Nanobody mutations against a Bacteroidales ORF6N domain-containing protein

The target was an ORF6N domain-containing protein from Bacteroidales, possibly a single domain of the full protein. Its site was largely helical, with contributions from strands and loops, and mixed nonpolar side chains with charged and polar ones.

Target sequence: MDLQIIQNKIFEVRGYRVMLDLHLAELYQVETRALKQAVKRNIDRFPSDFMFELNKDEWLGLITNCDKFPDNIRHTPTPPMAFTEQG

Starting nanobody sequence: QVQLQESGGGLVQAGGSLRLSCTYSGQTSSIFLFGWFRQAPGKERETVATIFAKVGLTQYADAVKGRFTISRDNAKDTVYLEMNSLKPEDTAVYYCASTYISPGGRLTDNWGQGTQVTVSS

Predicted structure:
């Protein structure tokens, strides 16, 4: 995997460095829905700020201000889950 | 599935430091997370730190933030847990795990055998 491509999919939201569910799912070659379900089913084993869901304003801001997103054919109206870097 | 082997546990004084190693072998391309977990006597196993296998984002339990660091060295096929400013409360068996994600959205864990860490006051 090209390190530059991974770095281009890291955003800053709410003061965290994050990767969005659609990009993380792509790296692991799973459906975004399956990734989100796996996390939600096991949420109690993660720190409380392991992930959060973007609100619609945050998601709109990323879509309109960034051309790092792939073709919008697969976009849904539901804002994505963001996975944080802690530390 | 990968094989996991922990090492580096032992007895250490409070305030001291220790580095745990988790050597893995086998295919890692399907691994979602590596993690360190711990279980103290009479308590449930708890998450200490996690690292995403492909992107390197790290997460920590509140109790260890600022004191512990998870890292991975792909050249040595090893995940580390650097533990500083150790407290007696950190006494536990520490387990390395690899976590897999299925197409159906299920997480499954593959565990190492564990290594004892004992922090004396």
């Amino acid at each position: 995997m090209d390190l530059q491509i991974i770095q281009n999919k890291i955003f800053e939201v709410r003061g965290y460095r994050v990767m969005l569910d659609l990009h993380l799912a792509e790296l692991y070659q799973v459906e975004t829905r399956a990734l989100k379900q796996a996390v939600k089913r096991n949420i109690d084993r993660f720190p409380s700020d392991f992930m959060f869901e973007l609100n619609k304003d945050e998601w709109l801001g990323l879509i309109t201000n960034c051309d790092k997103f792939p073709d919008n054919i697969r976009h849904t109206p539901t804002p994505p889950m963001a996975f944080t870097e802690q530390g | 599935q990968v094989q996991l082997q922990e090492s580096g546990g032992g007895l250490v004084q409070a305030g001291g430091s220790l580095r745990l190693s988790c050597t893995y072998s086998g295919q890692t391309s399907s691994i979602f997370l590596f993690g360190w977990f711990r279980q103290a006597p009479g308590k449930e196993r708890e998450t200490v730190a996690t690292i995403f296998a492909k992107v390197g984002l790290t997460q920590y339990a509140d109790a260890v933030k600022g004191r512990f660091t998870i890292s991975r060295d792909n050249a040595k096929d090893t995940v580390y847990l650097e533990m500083n400013s150790l407290k007696p409360e950190d006494t536990a068996v520490y387990y390395c795990a690899s976590t897999y994600i299925s197409p159906g959205g299920r997480l499954t864990d593959n565990w190492g055998q564990g290594t004892q860490v004992t922090v004396s006051s």

Residues are numbered sequentially along each chain, not by an antibody scheme. Nothing was measured at the bench: all structures and changes in binding were computational predictions.

In the starting model, the nanobody's CDR1 and CDR2 lay against target Leu24, Tyr28, Phe46, Phe50 and Phe83, with CDR2 extending to Gln86. CDR3 followed the target's helical stretch from Leu35 to Arg45. Each mutant was made from, and compared with, the best design so far, called the reference. Mutated residues always belong to the nanobody.

Mutant 1. Alanine in place of Val55, in CDR2, left predicted binding essentially unchanged. Valine had touched target Ile6, Met19 and Leu24. Alanine reached only Met19 of these, although its backbone gained a hydrogen bond to target Tyr28. Valine's extra bulk therefore seemed dispensable. The starting design remained the reference.

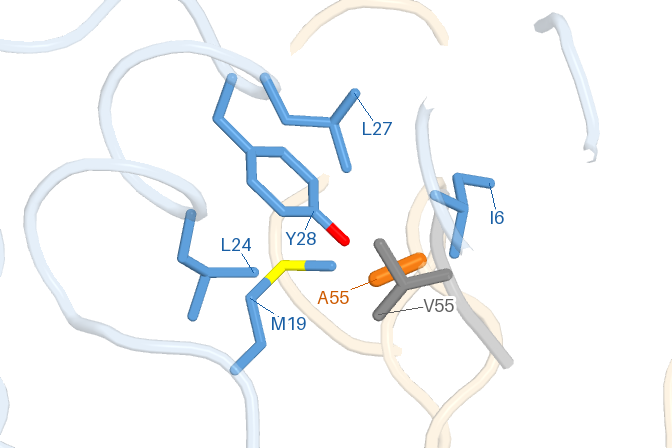
Alanine in place of Val55 near target Ile6, Met19, Leu24 and Tyr28, with the old side chain gray, the new one orange and target residues blue. In every panel, a dashed line is a polar contact in that particular model; the discussion ignores those that don't recur across predictions.

Mutant 2. Valine in place of Phe32 in CDR1, with histidine in place of Gly105 in CDR3, ranked far worse. The complex could not be modelled reliably, so there were no new contacts to read. Phe32 had rested against target Leu24, Tyr28 and Leu35, while the Gly105 backbone had hydrogen-bonded to target Ala38 and Arg41. Losing the ring from a nonpolar patch was a plausible cause, but the histidine could also have contributed.

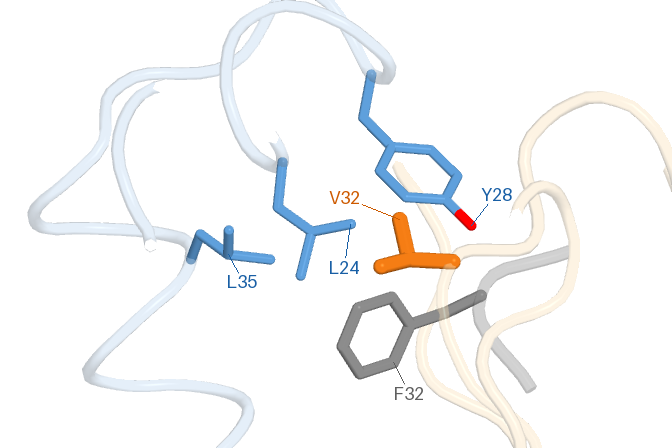
Valine in place of Phe32, with target Leu24, Tyr28 and Leu35.

Mutant 3. With leucine in place of Ile101 and valine in place of Leu107, both in CDR3, predicted affinity fell. Leu101 kept target Leu35 but lost Ala38, and the shorter Val107 no longer reached target Phe46. The backbone hydrogen bonds from nanobody Gly104 and Gly105 to target Arg41 and Ala38 also disappeared. The original side chains may together have held the loop against the helix.

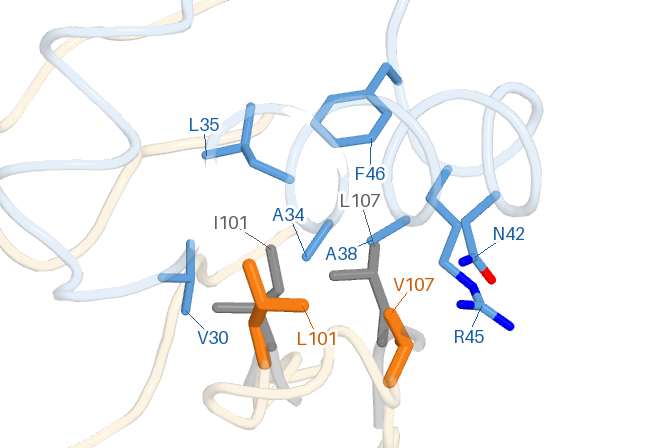
Leucine in place of Ile101 and valine in place of Leu107, with target Leu35, Ala38, Asn42 and Phe46.

Mutant 4. Threonine in place of Ser102, in CDR3, ranked about level with the reference. Both residues only grazed target Ala34, so the added methyl group had little to engage. Nanobody Leu107 picked up a contact with target Arg45 without evident benefit, and the mutation was not kept.

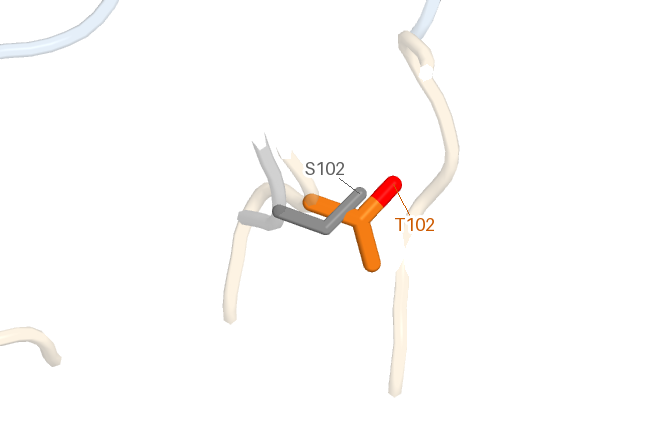
Threonine in place of Ser102, with no target residue near enough to be drawn.

Mutant 5. Tyrosine in place of both Phe52 in CDR2 and Ile101 in CDR3 sharply reduced predicted binding. No dependable arrangement of the complex emerged. Phe52 had sat among target Leu24, Phe50 and Phe83, where a hydroxyl might have been buried without a partner. Ile101 had met target Leu35 and Ala38, where a ring might have been too large. Either could have accounted for the result.

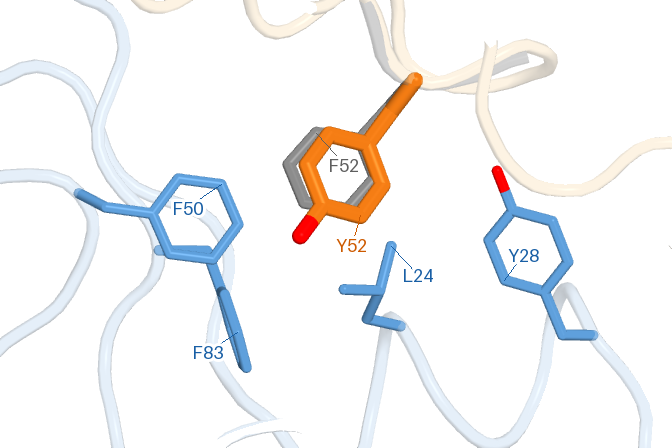
Tyrosine in place of Phe52, overlaid on the reference's pose, with target Leu24, Tyr28, Phe50 and Phe83.

Mutant 6. Aspartate in place of Gly105 and asparagine in place of Arg106, both in CDR3, improved predicted binding. Asp105 preserved glycine's backbone hydrogen bonds to target Ala38 and Arg41 and added contacts with Ala34 and Gln37. Arg106 had only skimmed the target, whereas Asn106 hydrogen-bonded to its Asn42. The pair also made the loop less positive beside target Arg41, which may have helped. Although nanobody Thr58 lost a hydrogen bond to target Gln86, this mutant became the reference.

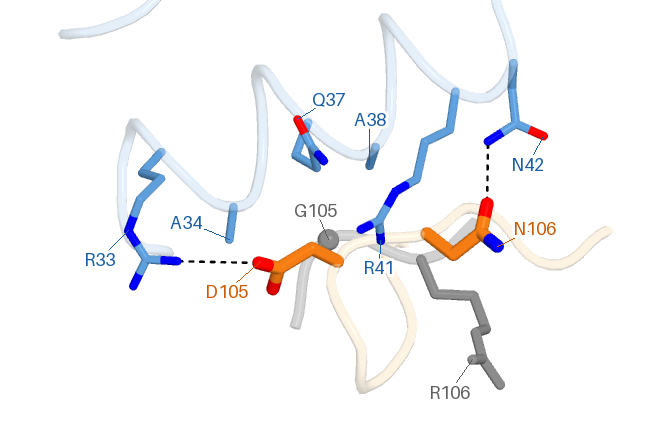
Aspartate in place of Gly105 and asparagine in place of Arg106, with target Ala34, Gln37, Ala38, Arg41 and Asn42.

Mutant 7. Histidine in place of Lys54 and glutamate in place of Val55, both in CDR2, ranked worse. Histidine reproduced lysine's contacts with target Met1 and Tyr28. Glutamate kept valine's partners, reached target Leu27 and Tyr28, and hydrogen-bonded to the latter. However, it put a charge among target Ile6, Met19 and Leu24, and the cost of shedding water there may have outweighed the added contacts.

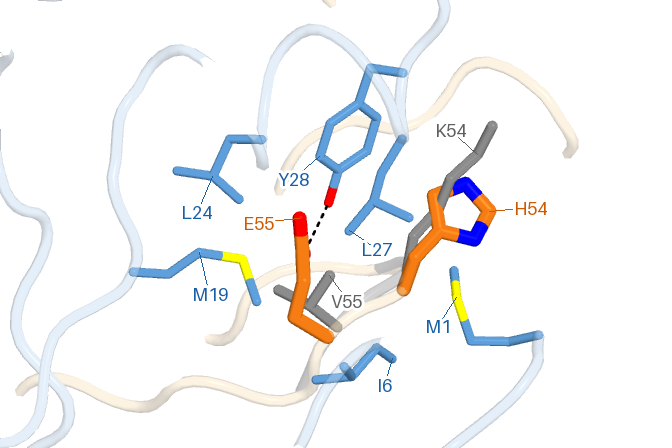
Histidine in place of Lys54 and glutamate in place of Val55, with target Met1, Ile6, Met19, Leu24, Leu27 and Tyr28.

Mutant 8. Predicted affinity rose with methionine in place of Leu57, in CDR2. Leucine had touched only target Glu85, but methionine also reached Met19, Phe83 and Thr84. Neighbouring nanobody Thr58 gained a hydrogen bond to the backbone of target Gly87. The longer, flexible side chain apparently extended onto nonpolar surface that branched leucine had missed. Met57 was carried forward in the new reference.

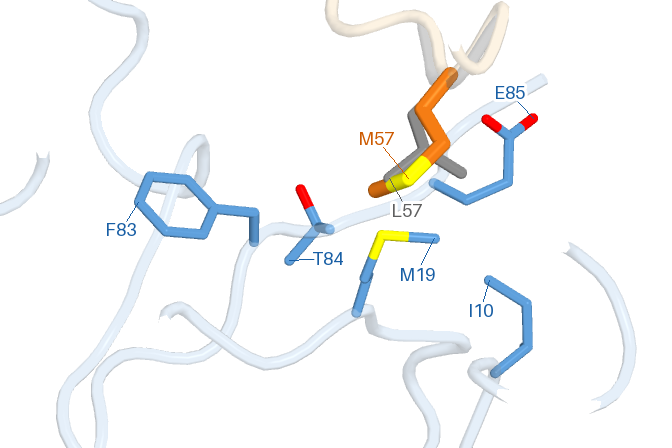
Methionine in place of Leu57, with target Met19, Phe83, Thr84 and Glu85.

Mutant 9. Tryptophan in place of Ala53 and isoleucine in place of Gln59, both in CDR2, reduced predicted binding. Tryptophan added nothing to the existing backbone hydrogen bond with target Tyr28. Isoleucine lay against target Phe46, Pro47 and Phe50, but gave up glutamine's contact with Gln86 and hydrogen bond to the Thr84 backbone. Nanobody Phe32 also lost target Leu24, and Phe52 lost Tyr28 and Phe83, suggesting that the aromatic core had been disturbed.

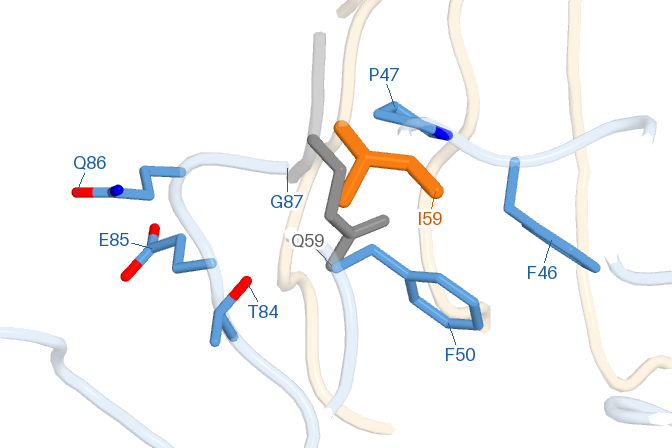
Isoleucine in place of Gln59, with target Phe46, Pro47, Phe50, Thr84 and Gln86.

Mutant 10. A design with aspartate in place of both Gln59 in CDR2 and Asn106 in CDR3 ranked worse. Asp106 retained the hydrogen bond to target Asn42. Asp59 traded the bond to the target's Thr84 backbone for one to Phe50 and sat near target Asp49, where like charges would be expected to repel. Nanobody Thr58 also lost its bonds to target Glu85 and Gly87, while regaining one to Gln86. Position 59 was the likelier cause, though it was not tested alone.

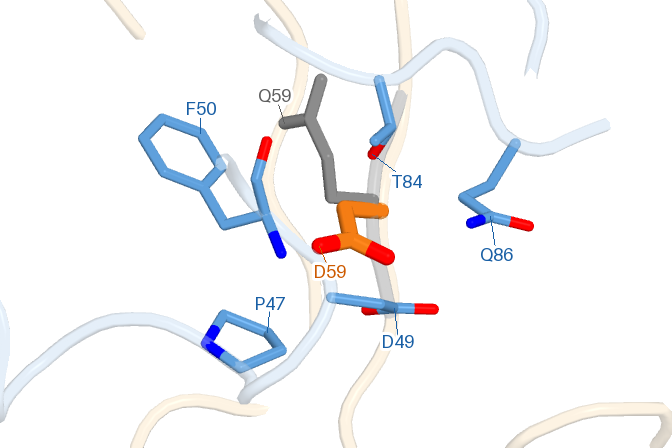
Aspartate in place of Gln59, with target Pro47, Asp49, Phe50, Thr84 and Gln86.

Mutant 11. With leucine in place of Phe32 in CDR1 and serine in place of Val55 in CDR2, predicted affinity fell steeply. Leucine held on to target Tyr28 and Leu35 but lost Leu24. Serine kept Met19 and lost Ile6 and Leu24. Alanine had shed the same contacts harmlessly in mutant 1, which pointed toward the missing ring, serine's polarity, or the combined retreat from Leu24.

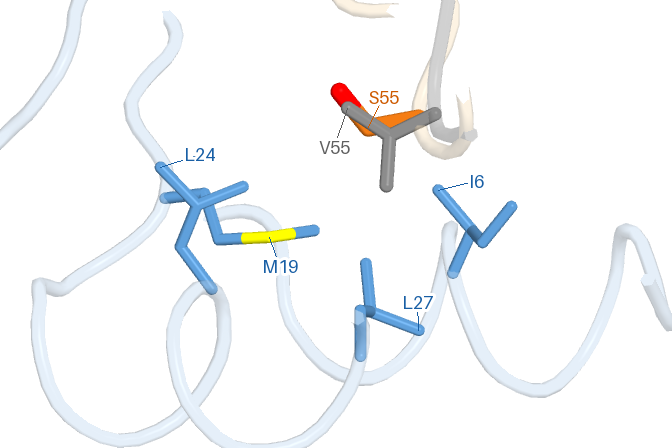
Serine in place of Val55, with target Ile6, Met19, Leu24 and Leu27.

Mutant 12. Predicted binding was reduced by valine in place of Thr58 in CDR2 together with isoleucine in place of Asn106 in CDR3. Valine kept the backbone bonds to target Glu85 and Gln86 but had no hydroxyl to offer Gly87. Isoleucine lost the hydrogen bond to target Asn42 and merely brushed Ala38 and Arg41. Each mutation removed a polar interaction without supplying much in return, which probably explained the decline.

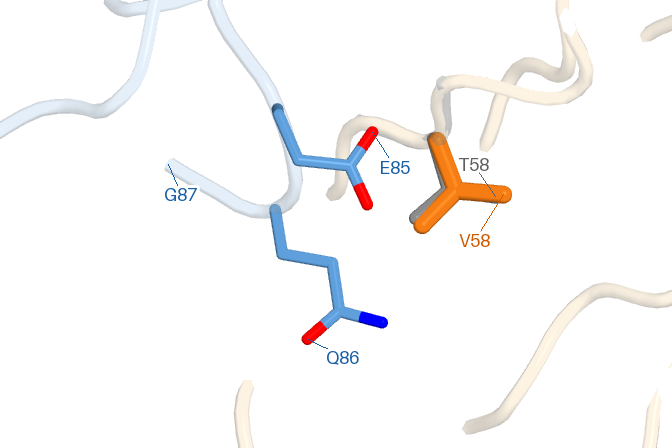
Valine in place of Thr58, with target Glu85, Gln86 and Gly87.

Mutant 13. Valine in place of Phe52 in CDR2, with isoleucine in place of Asp105 in CDR3, ranked far worse. Phenylalanine had contacted target Leu24, Tyr28, Phe50 and Phe83, whereas valine scarcely reached Leu24 and Tyr28. Nanobody Met57 also came away from target Met19 and Phe83. Ile105 kept most of aspartate's contacts but lost the backbone bond to target Ala38. An emptied hydrophobic core seemed the larger problem, although the mutations were not separated.

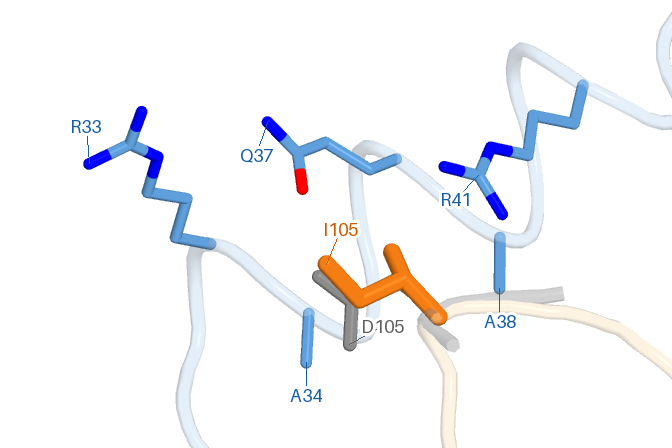
Isoleucine in place of Asp105, with target Ala34, Gln37, Ala38 and Arg41.

Mutant 14. Glutamine in place of Lys54 in CDR2 and phenylalanine in place of Asp105 in CDR3 lowered predicted affinity. Glutamine met target Tyr28 just as lysine had. Phenylalanine kept all of aspartate's contacts and also touched target Arg33. The contacts did not explain the loss, though a large hydrophobic ring may have suited this rather polar surface poorly.

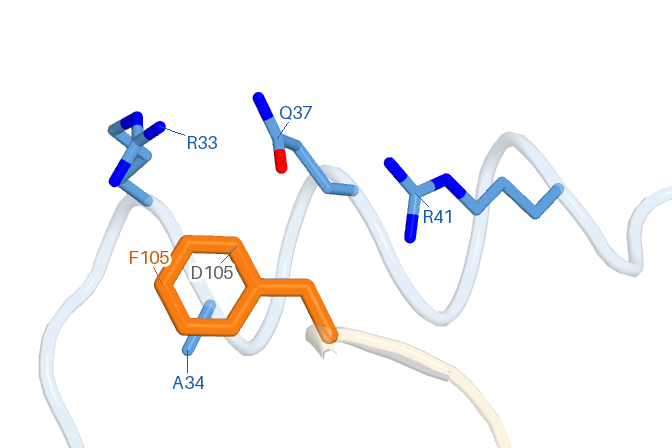
Phenylalanine in place of Asp105, with target Arg33, Ala34, Gln37 and Arg41.

Mutant 15. The combination of tyrosine in place of Lys54 in CDR2 and glutamine in place of Asp105 in CDR3 ranked worse. Tyrosine added contacts with target Met1 and Leu27, and glutamine matched aspartate's contacts. Further along CDR2, however, Met57 lost target Thr84, and Thr58 lost its bonds to target Glu85 and Gly87. The gain at one end of the loop may have come at the other's expense.

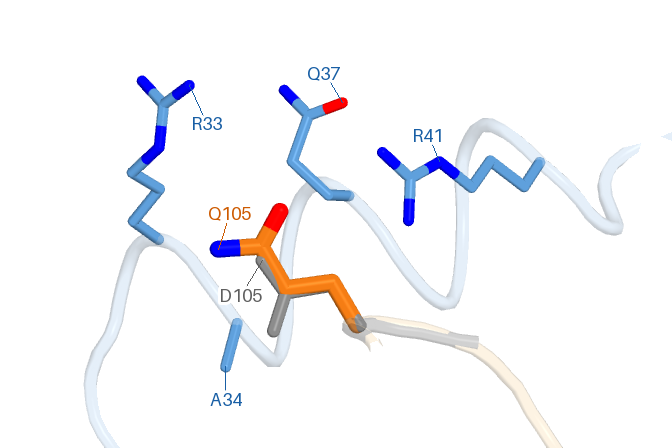
Glutamine in place of Asp105, with target Arg33, Ala34, Gln37 and Arg41.

Mutant 16. With phenylalanine in place of Thr99 and asparagine in place of Asp105, both in CDR3, predicted binding improved. Threonine's hydrogen bond to target Arg45 gave way to a ring lying against that arginine, possibly a cation–π interaction. Asparagine retained aspartate's contacts and added a hydrogen bond to target Gln37. Nanobody framework Thr47 also settled against target Arg45 and Phe46. Neither mutation could be credited alone, and both were kept.

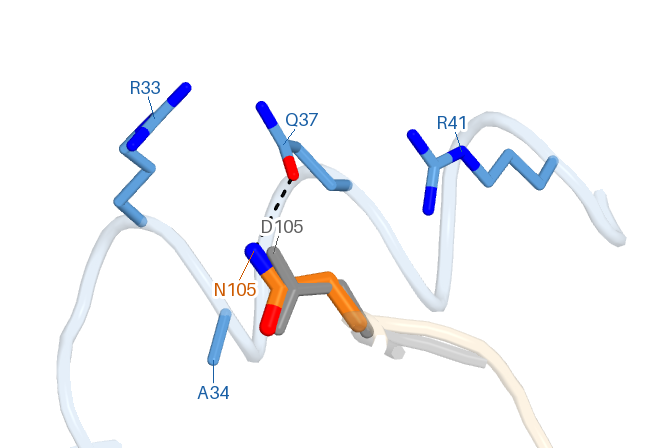
Asparagine in place of Asp105, with target Arg33, Ala34, Gln37 and Arg41.

Mutant 16 was the best design overall and ranked far better than the start, with a confidently predicted interface. It differed from the starting nanobody by Met57, Phe99, Asn105 and Asn106.

Final nanobody sequence: QVQLQESGGGLVQAGGSLRLSCTYSGQTSSIFLFGWFRQAPGKERETVATIFAKVGMTQYADAVKGRFTISRDNAKDTVYLEMNSLKPEDTAVYYCASFYISPGNNLTDNWGQGTQVTVSS

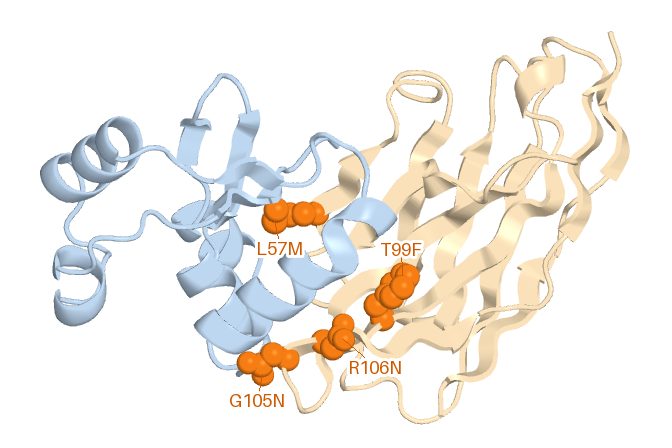
The final complex, with the target pale blue, the nanobody pale orange and side chains that differ from the start as orange spheres.

The predictions favored phenylalanine at nanobody positions 32 and 52, covering target Leu24, Tyr28, Leu35, Phe50 and Phe83. Every mutant that replaced either ranked far worse, though each carried a second mutation. Around this core, they favored a small nonpolar residue at 55 and methionine at 57, the only improvement traced to a single mutation. Thr58 and Gln59 supplied hydrogen bonds to the target backbone between Thr84 and Gly87.

Along the target's helices, the predictions favored Ile101 and Leu107, short polar residues at 105 and 106 facing target Gln37 and Asn42, and Phe99 against target Arg45. The final model also retained salt bridges from nanobody Asp109 to target Arg45 and from Lys65 to target Asp49. They argued against charge at 55, an acid at 59 near target Asp49, larger side chains at 105, and nonpolar replacements for hydrogen-bonding residues, although these lessons all came from paired mutations. Extra contacts alone did not reliably raise predicted affinity.